Engineer: Which surface of the target does this binder cover? The target is the cyclophilin TM1367-like domain-containing protein from Thermocladium, and the binder is an 86-residue minibinder.

Analyst: It covers a patch built mostly from strands and the loops beside them, plus the end of a helix. Greasy isoleucines and prolines lie next to polar and charged residues, including a glutamate and lysines. Everything said here about structure and binding is computed, not measured.

Engineer: Here are the two starting sequences.

Target: MKLILKFKDGTMVEVKVETSSSPVTVSKLIAAAPLNSSMIRAGPEAIIPLDLGVGPETFRTFARRGEVIYIPKSKQLIIAINNVDLGDRVNPIGFLLGDPDKLRPGPITIQRGD

Starting binder: GKLTITAVLSGKGKAVFLARFITENGKEKKIRGSIKLKPDEEESEEEIIEKILEKVLEEVKEKLPEYEADVATLLREKKVEFEIVR

Predicted starting complex, target first:
Amino acid sequence: MKLILKFKDGTMVEVKVETSSSPVTVSKLIAAAPLNSSMIRAGPEAIIPLDLGVGPETFRTFARRGEVIYIPKSKQLIIAINNVDLGDRVNPIGFLLGDPDKLRPGPITIQRGD
Amino acid sequence: GKLTITAVLSGKGKAVFLARFITENGKEKKIRGSIKLKPDEEESEEEIIEKILEKVLEEVKEKLPEYEADVATLLREKKVEFEIVR
């Protein structure tokens, strides 16, 4: 299963979705797609506002470079630019297929890839 | 200490933020949140900042009470770096 992140300039980056860690979060995200949001880079993380209405599904609080994860408490979808301690419980979603350093801030669309 | 806040506005009615507080001994404390904005009206940047700062203090009081005075002082003295993106 893949999701596509589409940036303002029309470039696309794929996300390989992994359902084992956060099945409810993944299900809600897939059901919400296509959706529009915005993205900003804040140091080692890219932040996308997103309210999926889910609670924590793991006890993990960190992410590794390239992971896509959801923070239910603050309603944020995160893409880890580098390994990072996020400070809150996370719901892992999958991995970016591509270079996280090429993520572009600003308007973003999340849509199903298949 | 030092306080940096990054916020993202996503369409109508919502903003999320990350506040990074660097303590005097060099530790980084992260405070995350979301705020609701008026759905049919554009809020001024000042109003958005005020809502975020209020939420940051609320979270500090609850989770990092030992830093409440330090953070409050930074806010009062306007020693906060903000970045807001739409």
């Amino acid at each position: 299963m893949k999701l596509i992140l589409k940036f303002k300039d029309g470039t696309m980056v794929e996300v390989k979705v992994e359902t084992s860690s956060s099945p409810v979060t993944v299900s809600k995200l897939i059901a919400a797609a296509p959706l529009n949001s915005s993205m900003i880079r804040a140091g080692p993380e890219a932040i996308i506002p997103l309210d999926l209405g889910v609670g924590p599904e793991t006890f993990r609080t960190f992410a590794r470079r390239g992971e896509v994860i959801y923070i239910p408490k603050s309603k944020q979808l995160i893409i880890a630019i580098n390994n990072v301690d996020l400070g809150d419980r996370v719901n892992p979603i999958g991995f970016l297929l591509g270079d996280p350093d090429k993520l572009r801030p600003g308007p973003i669309t999340i849509q199903r890839g298949d | 200490g030092k306080l940096t806040i990054t916020a993202v506005l996503s369409g109508k009615g919502k903003a999320v933020f990350l506040a990074r507080f660097i303590t005097e001994n060099g530790k980084e404390k992260k405070i995350r949140g979301s705020i609701k904005l008026k759905p049919d009206e554009e809020e001024s940047e000042e109003e958005i900042i005020e809502k975020i700062l209020e939420k940051v203090l609320e979270e500090v009081k609850e989770k990092l009470p030992e830093y409440e005075a330090d953070v409050a002082t930074l806010l009062r003295e306007k020693k906060v770096e903000f970045e807001i993106v739409r």

That starting binder is the working design until a mutant is predicted to beat it. First edit: R32K, on the binder's strand 3. In which direction does it shift affinity?

Analyst: Downward, and far: predicted affinity drops sharply. In the working design, R32 forms a salt bridge with target E45, packs against I71, Q76 and L86, and hydrogen-bonds to Q76 and to the backbone of L86. With K32 the model finds no placement it trusts, so there are no new contacts to read. Lysine keeps the positive charge, so charge alone is probably not enough here. R32 stays.

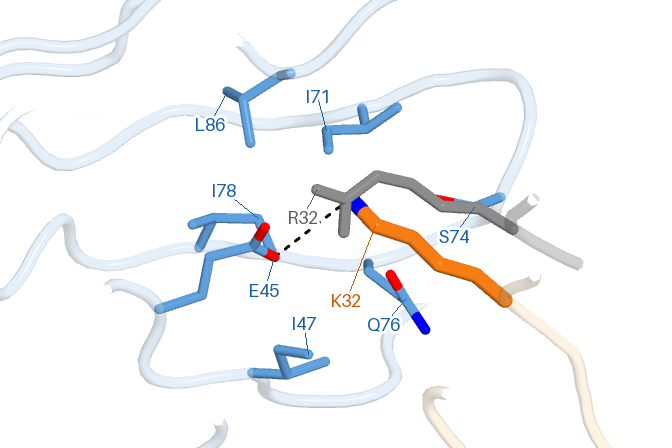
Close-up of R32K, with the old side chain gray, the new one orange and target residues E45, I47, I71, S74, Q76, I78 and L86 blue. In every panel, a dashed line is a polar contact in that particular model; the text counts only contacts that most of the models share.

Engineer: What does V8L, on strand 1, do to binding?

Analyst: Nothing notable; predicted binding holds steady. V8 sits against target S38, I40 and P49, and L8 keeps all three while adding M39. Elsewhere, binder T6 loses A42 and E83 loses I40. Both side chains are greasy, which probably suits this patch equally well. The working design keeps V8.

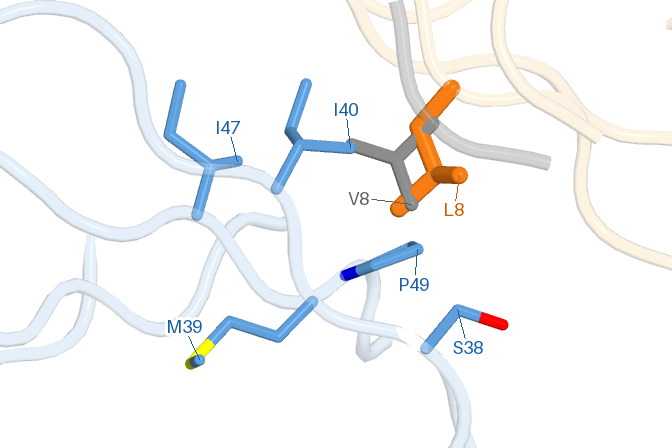
Close-up of V8L with target residues S38, M39, I40, I47 and P49.

Engineer: Next, three edits at once: S10V in a loop, L18F on strand 2 and K30Y on strand 3. Is binding diminished?

Analyst: Yes, greatly, by prediction. Before the edits, S10 touches target P49, L18 packs on E45 and I47, and K30 pairs with E45 and hydrogen-bonds to the backbone of D85. The mutant has no reliable predicted pose. K30Y removes a positive charge that faced E45, which may contribute, but nothing here separates the three edits. None is kept.

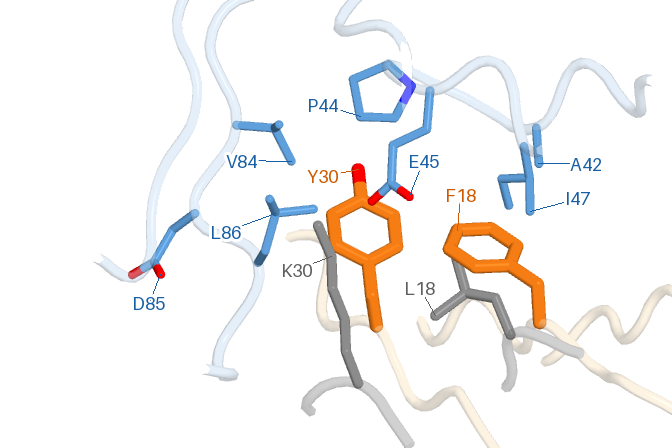
Close-up of K30Y and L18F with target residues A42, P44, E45, I47, V84, D85 and L86.

Engineer: Back to position 32, with R32F. Weaker or stronger?

Analyst: Weaker, by a wide margin in the prediction. R32 has the same salt bridge, packing and hydrogen bonds as before, and again the mutant's placement can't be trusted. Phenylalanine is large enough to pack but has no charge for target E45 and no polar group for Q76, a likely reason for the loss. R32 remains.

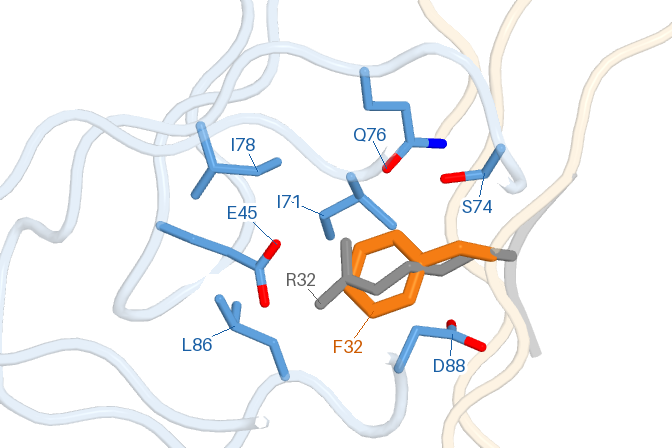
Close-up of R32F, laid onto the earlier design's pose, with target residues E45, I71, S74, Q76, I78, L86 and D88.

Engineer: S34P, also on strand 3. Which way does affinity move?

Analyst: Upward; predicted affinity plainly rises. S34 has only marginal contact with target S74 and K75, whereas P34 packs against both. Binder R32 also gains contact with S74, while the backbone hydrogen bond from binder G33 to Q76 disappears. Proline's larger, less polar side chain probably fills this spot better than serine. P34 joins the working design.

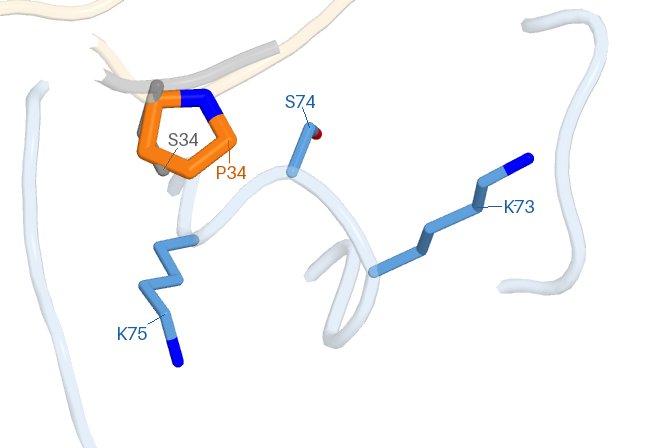
Close-up of S34P with target residues K73, S74 and K75.

Engineer: With P34 in place, what does R32N do to binding?

Analyst: It weakens it greatly, according to the model. R32 now touches S74 as well as keeping its salt bridge to E45, its packing on I71, Q76 and L86, and its hydrogen bonds. N32 leaves the model without a dependable pose. Asparagine is polar but short and uncharged, so it probably can't replace that set of contacts. The edit is dropped.

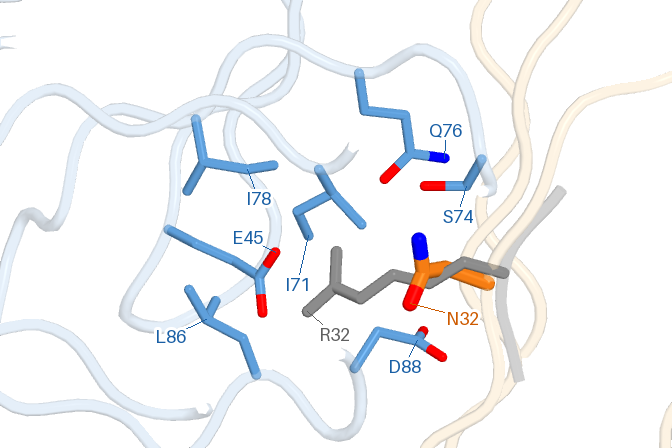
Close-up of R32N, laid onto the earlier design's pose, with target residues E45, I71, S74, Q76, I78, L86 and D88.

Engineer: E83L, on strand 4. Is binding diminished in that mutant?

Analyst: No, it is undiminished in the prediction. E83 packs on target I40, and L83 does the same. The glutamate has no charged partner on the target, so losing its charge probably costs little in this setting. E83 stays in the working design.

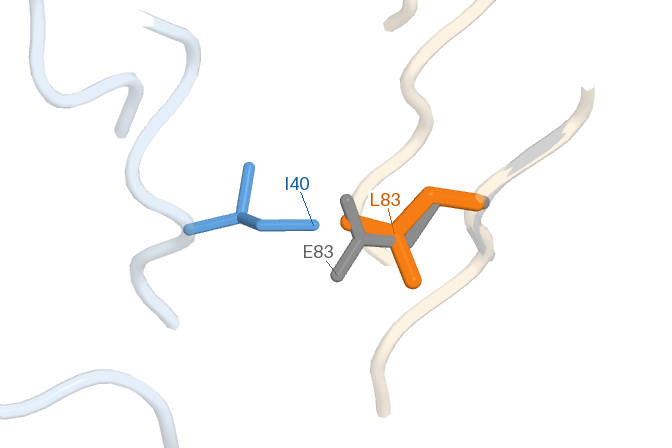
Close-up of E83L with target residue I40.

Engineer: N25S, in a loop. Weaker or stronger?

Analyst: Neither; the predicted strength is about the same. Neither N25 nor S25 holds a steady contact with the target, and swapping one small polar residue for another away from the interface would be expected to matter little. N25 is retained.

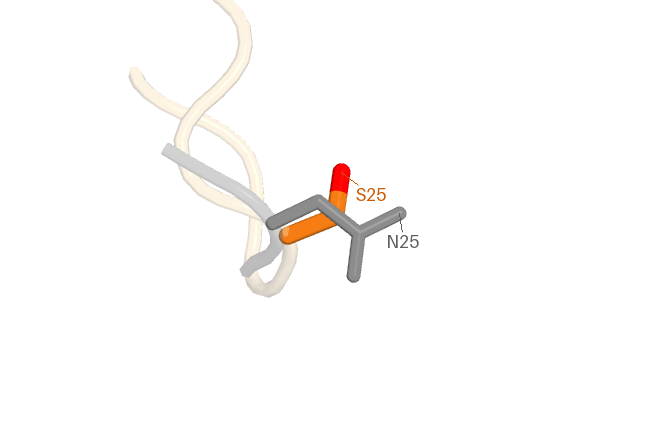
Close-up of N25S; no target residue is close enough to be drawn.

Engineer: Another triple: T6M on strand 1, L18F on strand 2 and K30Q on strand 3. Which direction?

Analyst: Downward, by a large amount, in predicted affinity. T6 had packed on target I40 and A42, L18 on E45 and I47, and K30 had its salt bridge to E45 and its hydrogen bond to the D85 backbone. No trustworthy pose emerges for the mutant. K30Q gives up the charge opposite E45, a possible factor, but the edits can't be told apart. All three are discarded.

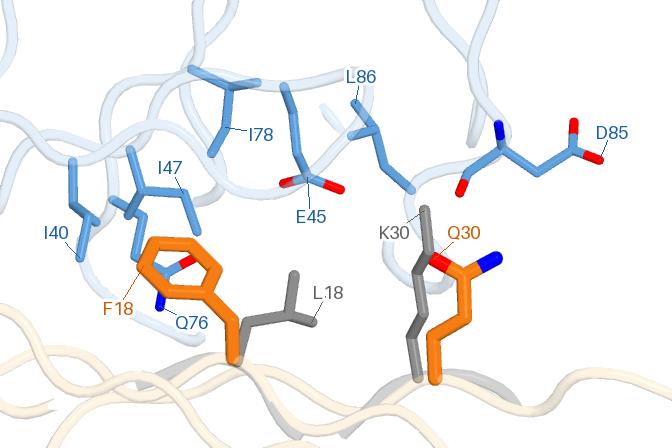
Close-up of K30Q and L18F, laid onto the earlier design's pose, with target residues I40, E45, I47, Q76, I78, D85 and L86.

Engineer: Now T6F by itself. What does it do to binding?

Analyst: It strengthens it greatly, by prediction. T6 and F6 touch the same two target residues, I40 and A42, but phenylalanine brings a larger, greasier surface to them, which is the likely gain. Binder R86 also picks up a backbone hydrogen bond to S38, while E83 loses its contact with I40. F6 enters the working design.

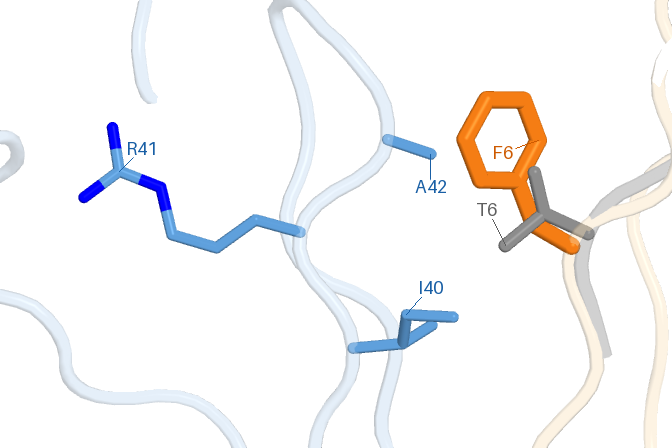
Close-up of T6F with target residues I40, R41 and A42.

Engineer: Three together: S10N in the loop, K14L on strand 2 and K63R on helix 1. Is binding diminished?

Analyst: No; it is predicted to be enhanced, plainly so. S10 barely reaches target S37, S38 and P49, while N10 packs on S37 and P49. K14 has no steady contact; L14 packs on P49, L50 and K75. K63 sits near the like-charged K73, and so does R63, but R63 also forms a salt bridge with D88 and hydrogen-bonds to the backbone of G87.

Elsewhere, binder V8 reaches M39 and I47, E83 regains I40, and R32 loses S74. The new contacts probably help, though no mutant shows which edit matters. All three are carried forward.

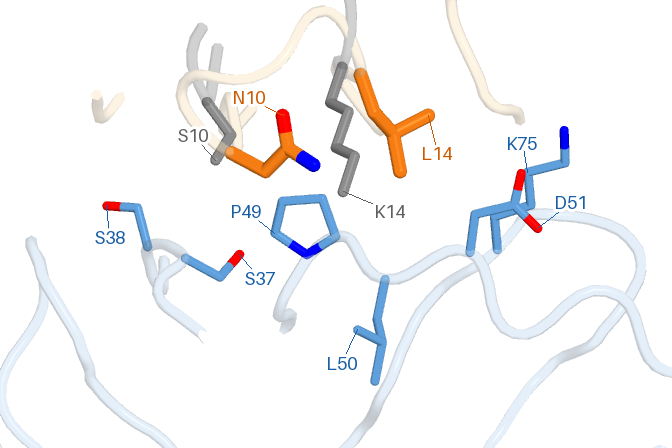
Close-up of K14L and S10N with target residues S37, S38, P49, L50, D51 and K75.

Engineer: L3I on strand 1, with E83A and V85Q on strand 4. Weaker or stronger?

Analyst: Weaker, and by a lot, in the prediction. Position 3 has no steady contact before or after. E83 loses its packing on target I40 when it becomes alanine. Q85 keeps V85's contact with I40 and adds a hydrogen bond to the backbone of M39.

The whole pose shifts: F6 leaves I40, and V8 leaves S38 and M39. Losing that greasy contact probably outweighs the added hydrogen bond, but the blame can't be divided among the edits. The working design is unchanged.

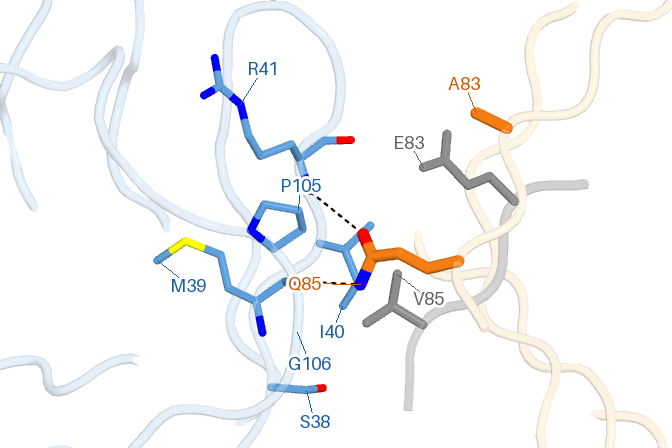
Close-up of V85Q and E83A with target residues S38, M39, I40, R41, P105 and G106.

Engineer: F6Y, on strand 1. In which direction does affinity shift?

Analyst: Neither; predicted affinity is about unchanged. F6 and Y6 both pack on target I40 and A42. Both are large and aromatic, which is probably what counts here, and the extra hydroxyl brings no listed contact. F6 stays.

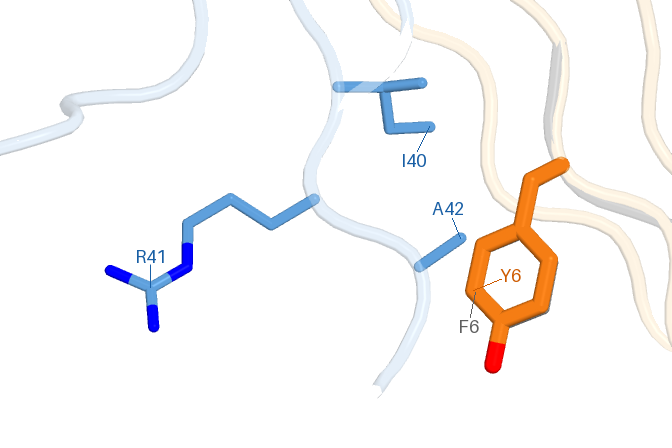
Close-up of F6Y with target residues I40, R41 and A42.

Engineer: What do K27R on strand 3, E43Y in a loop and L53S on helix 1 do together?

Analyst: Nothing notable; predicted binding holds steady. None of the three positions has a steady target contact before or after, so the interface offers little reason for a change. The originals remain.

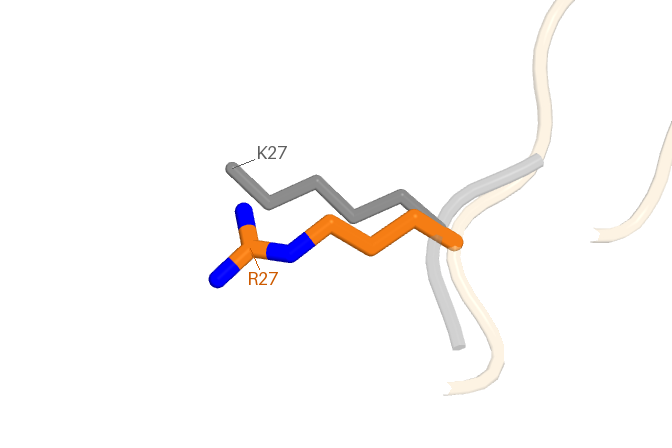
Close-up of K27R; no target residue is close enough to be drawn.

Engineer: V85I, on strand 4. Is binding diminished?

Analyst: No, the prediction has it undiminished. V85 packs on target I40, and so does I85. The two side chains are similarly greasy and differ little in size, which probably explains the tie. V85 is kept.

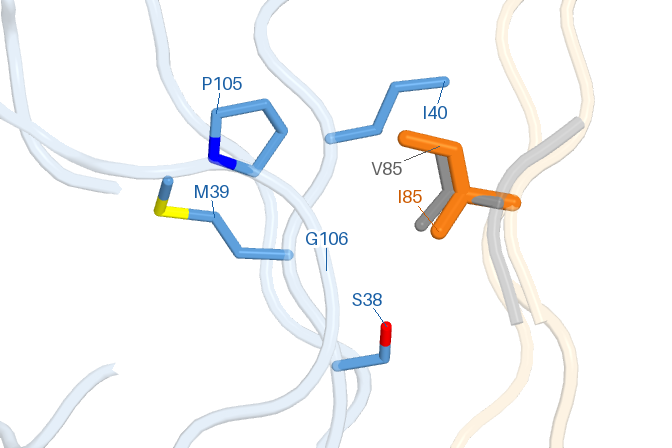
Close-up of V85I with target residues S38, M39, I40, P105 and G106.

Engineer: E83L again, now in the updated working design. Weaker or stronger?

Analyst: Weaker, by a large predicted margin. This time E83's contact with target I40 is lost, and binder V8 lets go of M39, I47 and P49. F6 gains R41, and F17 gains I40 and P49, without making up the difference. The contacts show what is lost, but not why the same edit was harmless in the earlier design. E83 stays.

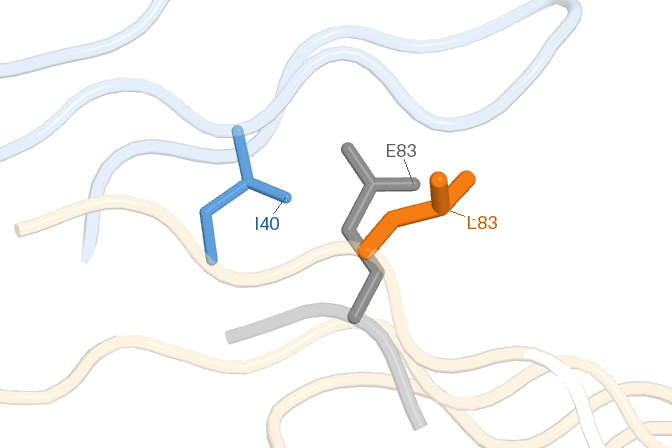
Close-up of E83L in the updated design with target residue I40.

Engineer: R32W, on strand 3. Which way?

Analyst: Downward, and steeply, in predicted affinity. R32 still has its salt bridge to target E45, its packing on I71 and Q76, and its hydrogen bonds to Q76 and the L86 backbone. The model can't place the W32 mutant with confidence. Tryptophan offers bulk but no positive charge for E45, a likely part of the problem. R32 holds its place.

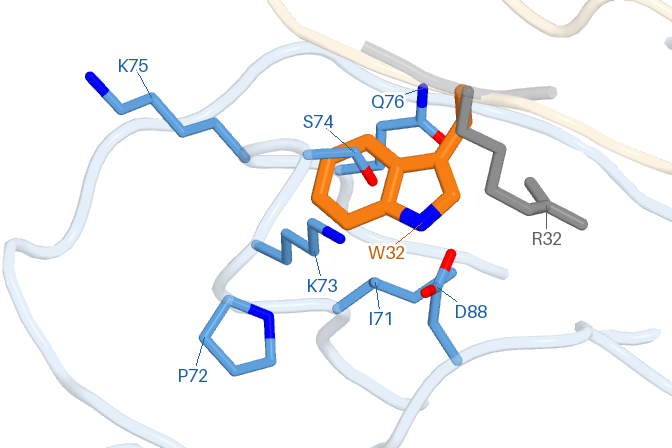
Close-up of R32W, laid onto the earlier design's pose, with target residues I71, P72, K73, S74, K75, Q76 and D88.

Engineer: What does V8A, on strand 1, do?

Analyst: It weakens predicted binding severely. V8 packs on target S38, M39, I40, I47 and P49; A8 only grazes S38. Binder N10 loses S37 and P49, and L14 loses P49, while F17 and R32 gain some contacts. Alanine is probably too small to cover this greasy patch. V8 remains.

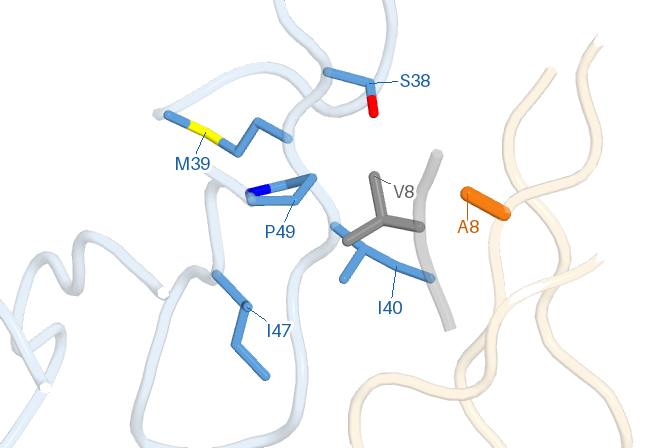
Close-up of V8A with target residues S38, M39, I40, I47 and P49.

Engineer: And I84L, on strand 4. Is binding diminished?

Analyst: No, it is predicted to be undiminished. Neither I84 nor L84 has a steady target contact, and the two are alike in size and greasiness. Binder L9 gains a backbone hydrogen bond to S38, with no visible benefit. I84 is retained.

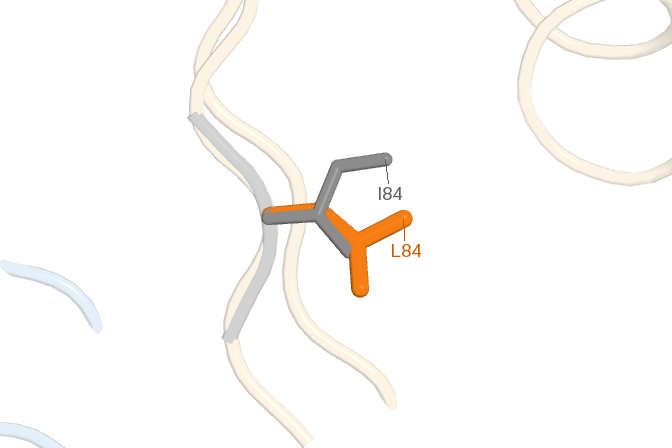
Close-up of I84L; no target residue is close enough to be drawn.

Engineer: Which design is best overall, then?

Analyst: The working design carrying S34P, T6F, S10N, K14L and K63R. It is predicted to bind far better than the starting binder, with a confidently modelled interface.

Final binder: GKLTIFAVLNGKGLAVFLARFITENGKEKKIRGPIKLKPDEEESEEEIIEKILEKVLEEVKERLPEYEADVATLLREKKVEFEIVR

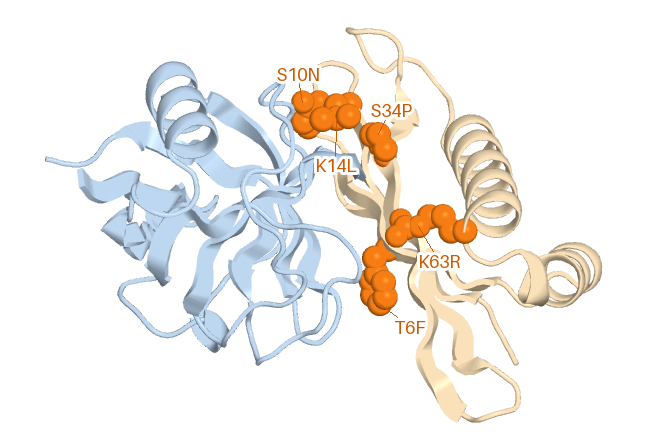
The whole final complex, target pale blue and binder pale orange, with the side chains that differ from the start shown as orange spheres.

Engineer: What does this target want from a binder?

Analyst: The predictions favor an arginine at position 32 above all. It meets E45, Q76 and the L86 backbone together, and lysine, asparagine, phenylalanine and tryptophan all fail there. Position 6 favors a large aromatic over I40 and A42, with phenylalanine and tyrosine about equal. Position 8 needs a greasy side chain with some bulk: valine works, leucine matched it in the starting design, and alanine is too small.

Proline suits position 34, against S74 and K75. N10, L14 and R63 came in together, so they are best treated as a helpful set of unknown shares. At position 85, valine and isoleucine are interchangeable; glutamine was tried only in a losing group. E83 is safest left alone, since leucine's effect depends on the rest of the design.

K30 and L18 also deserve caution. Both were changed only within losing groups, so their own importance is unproven, though K30's charge does face E45. The main things to avoid are giving up R32, shrinking V8, and expecting much from edits at positions that never touch the target.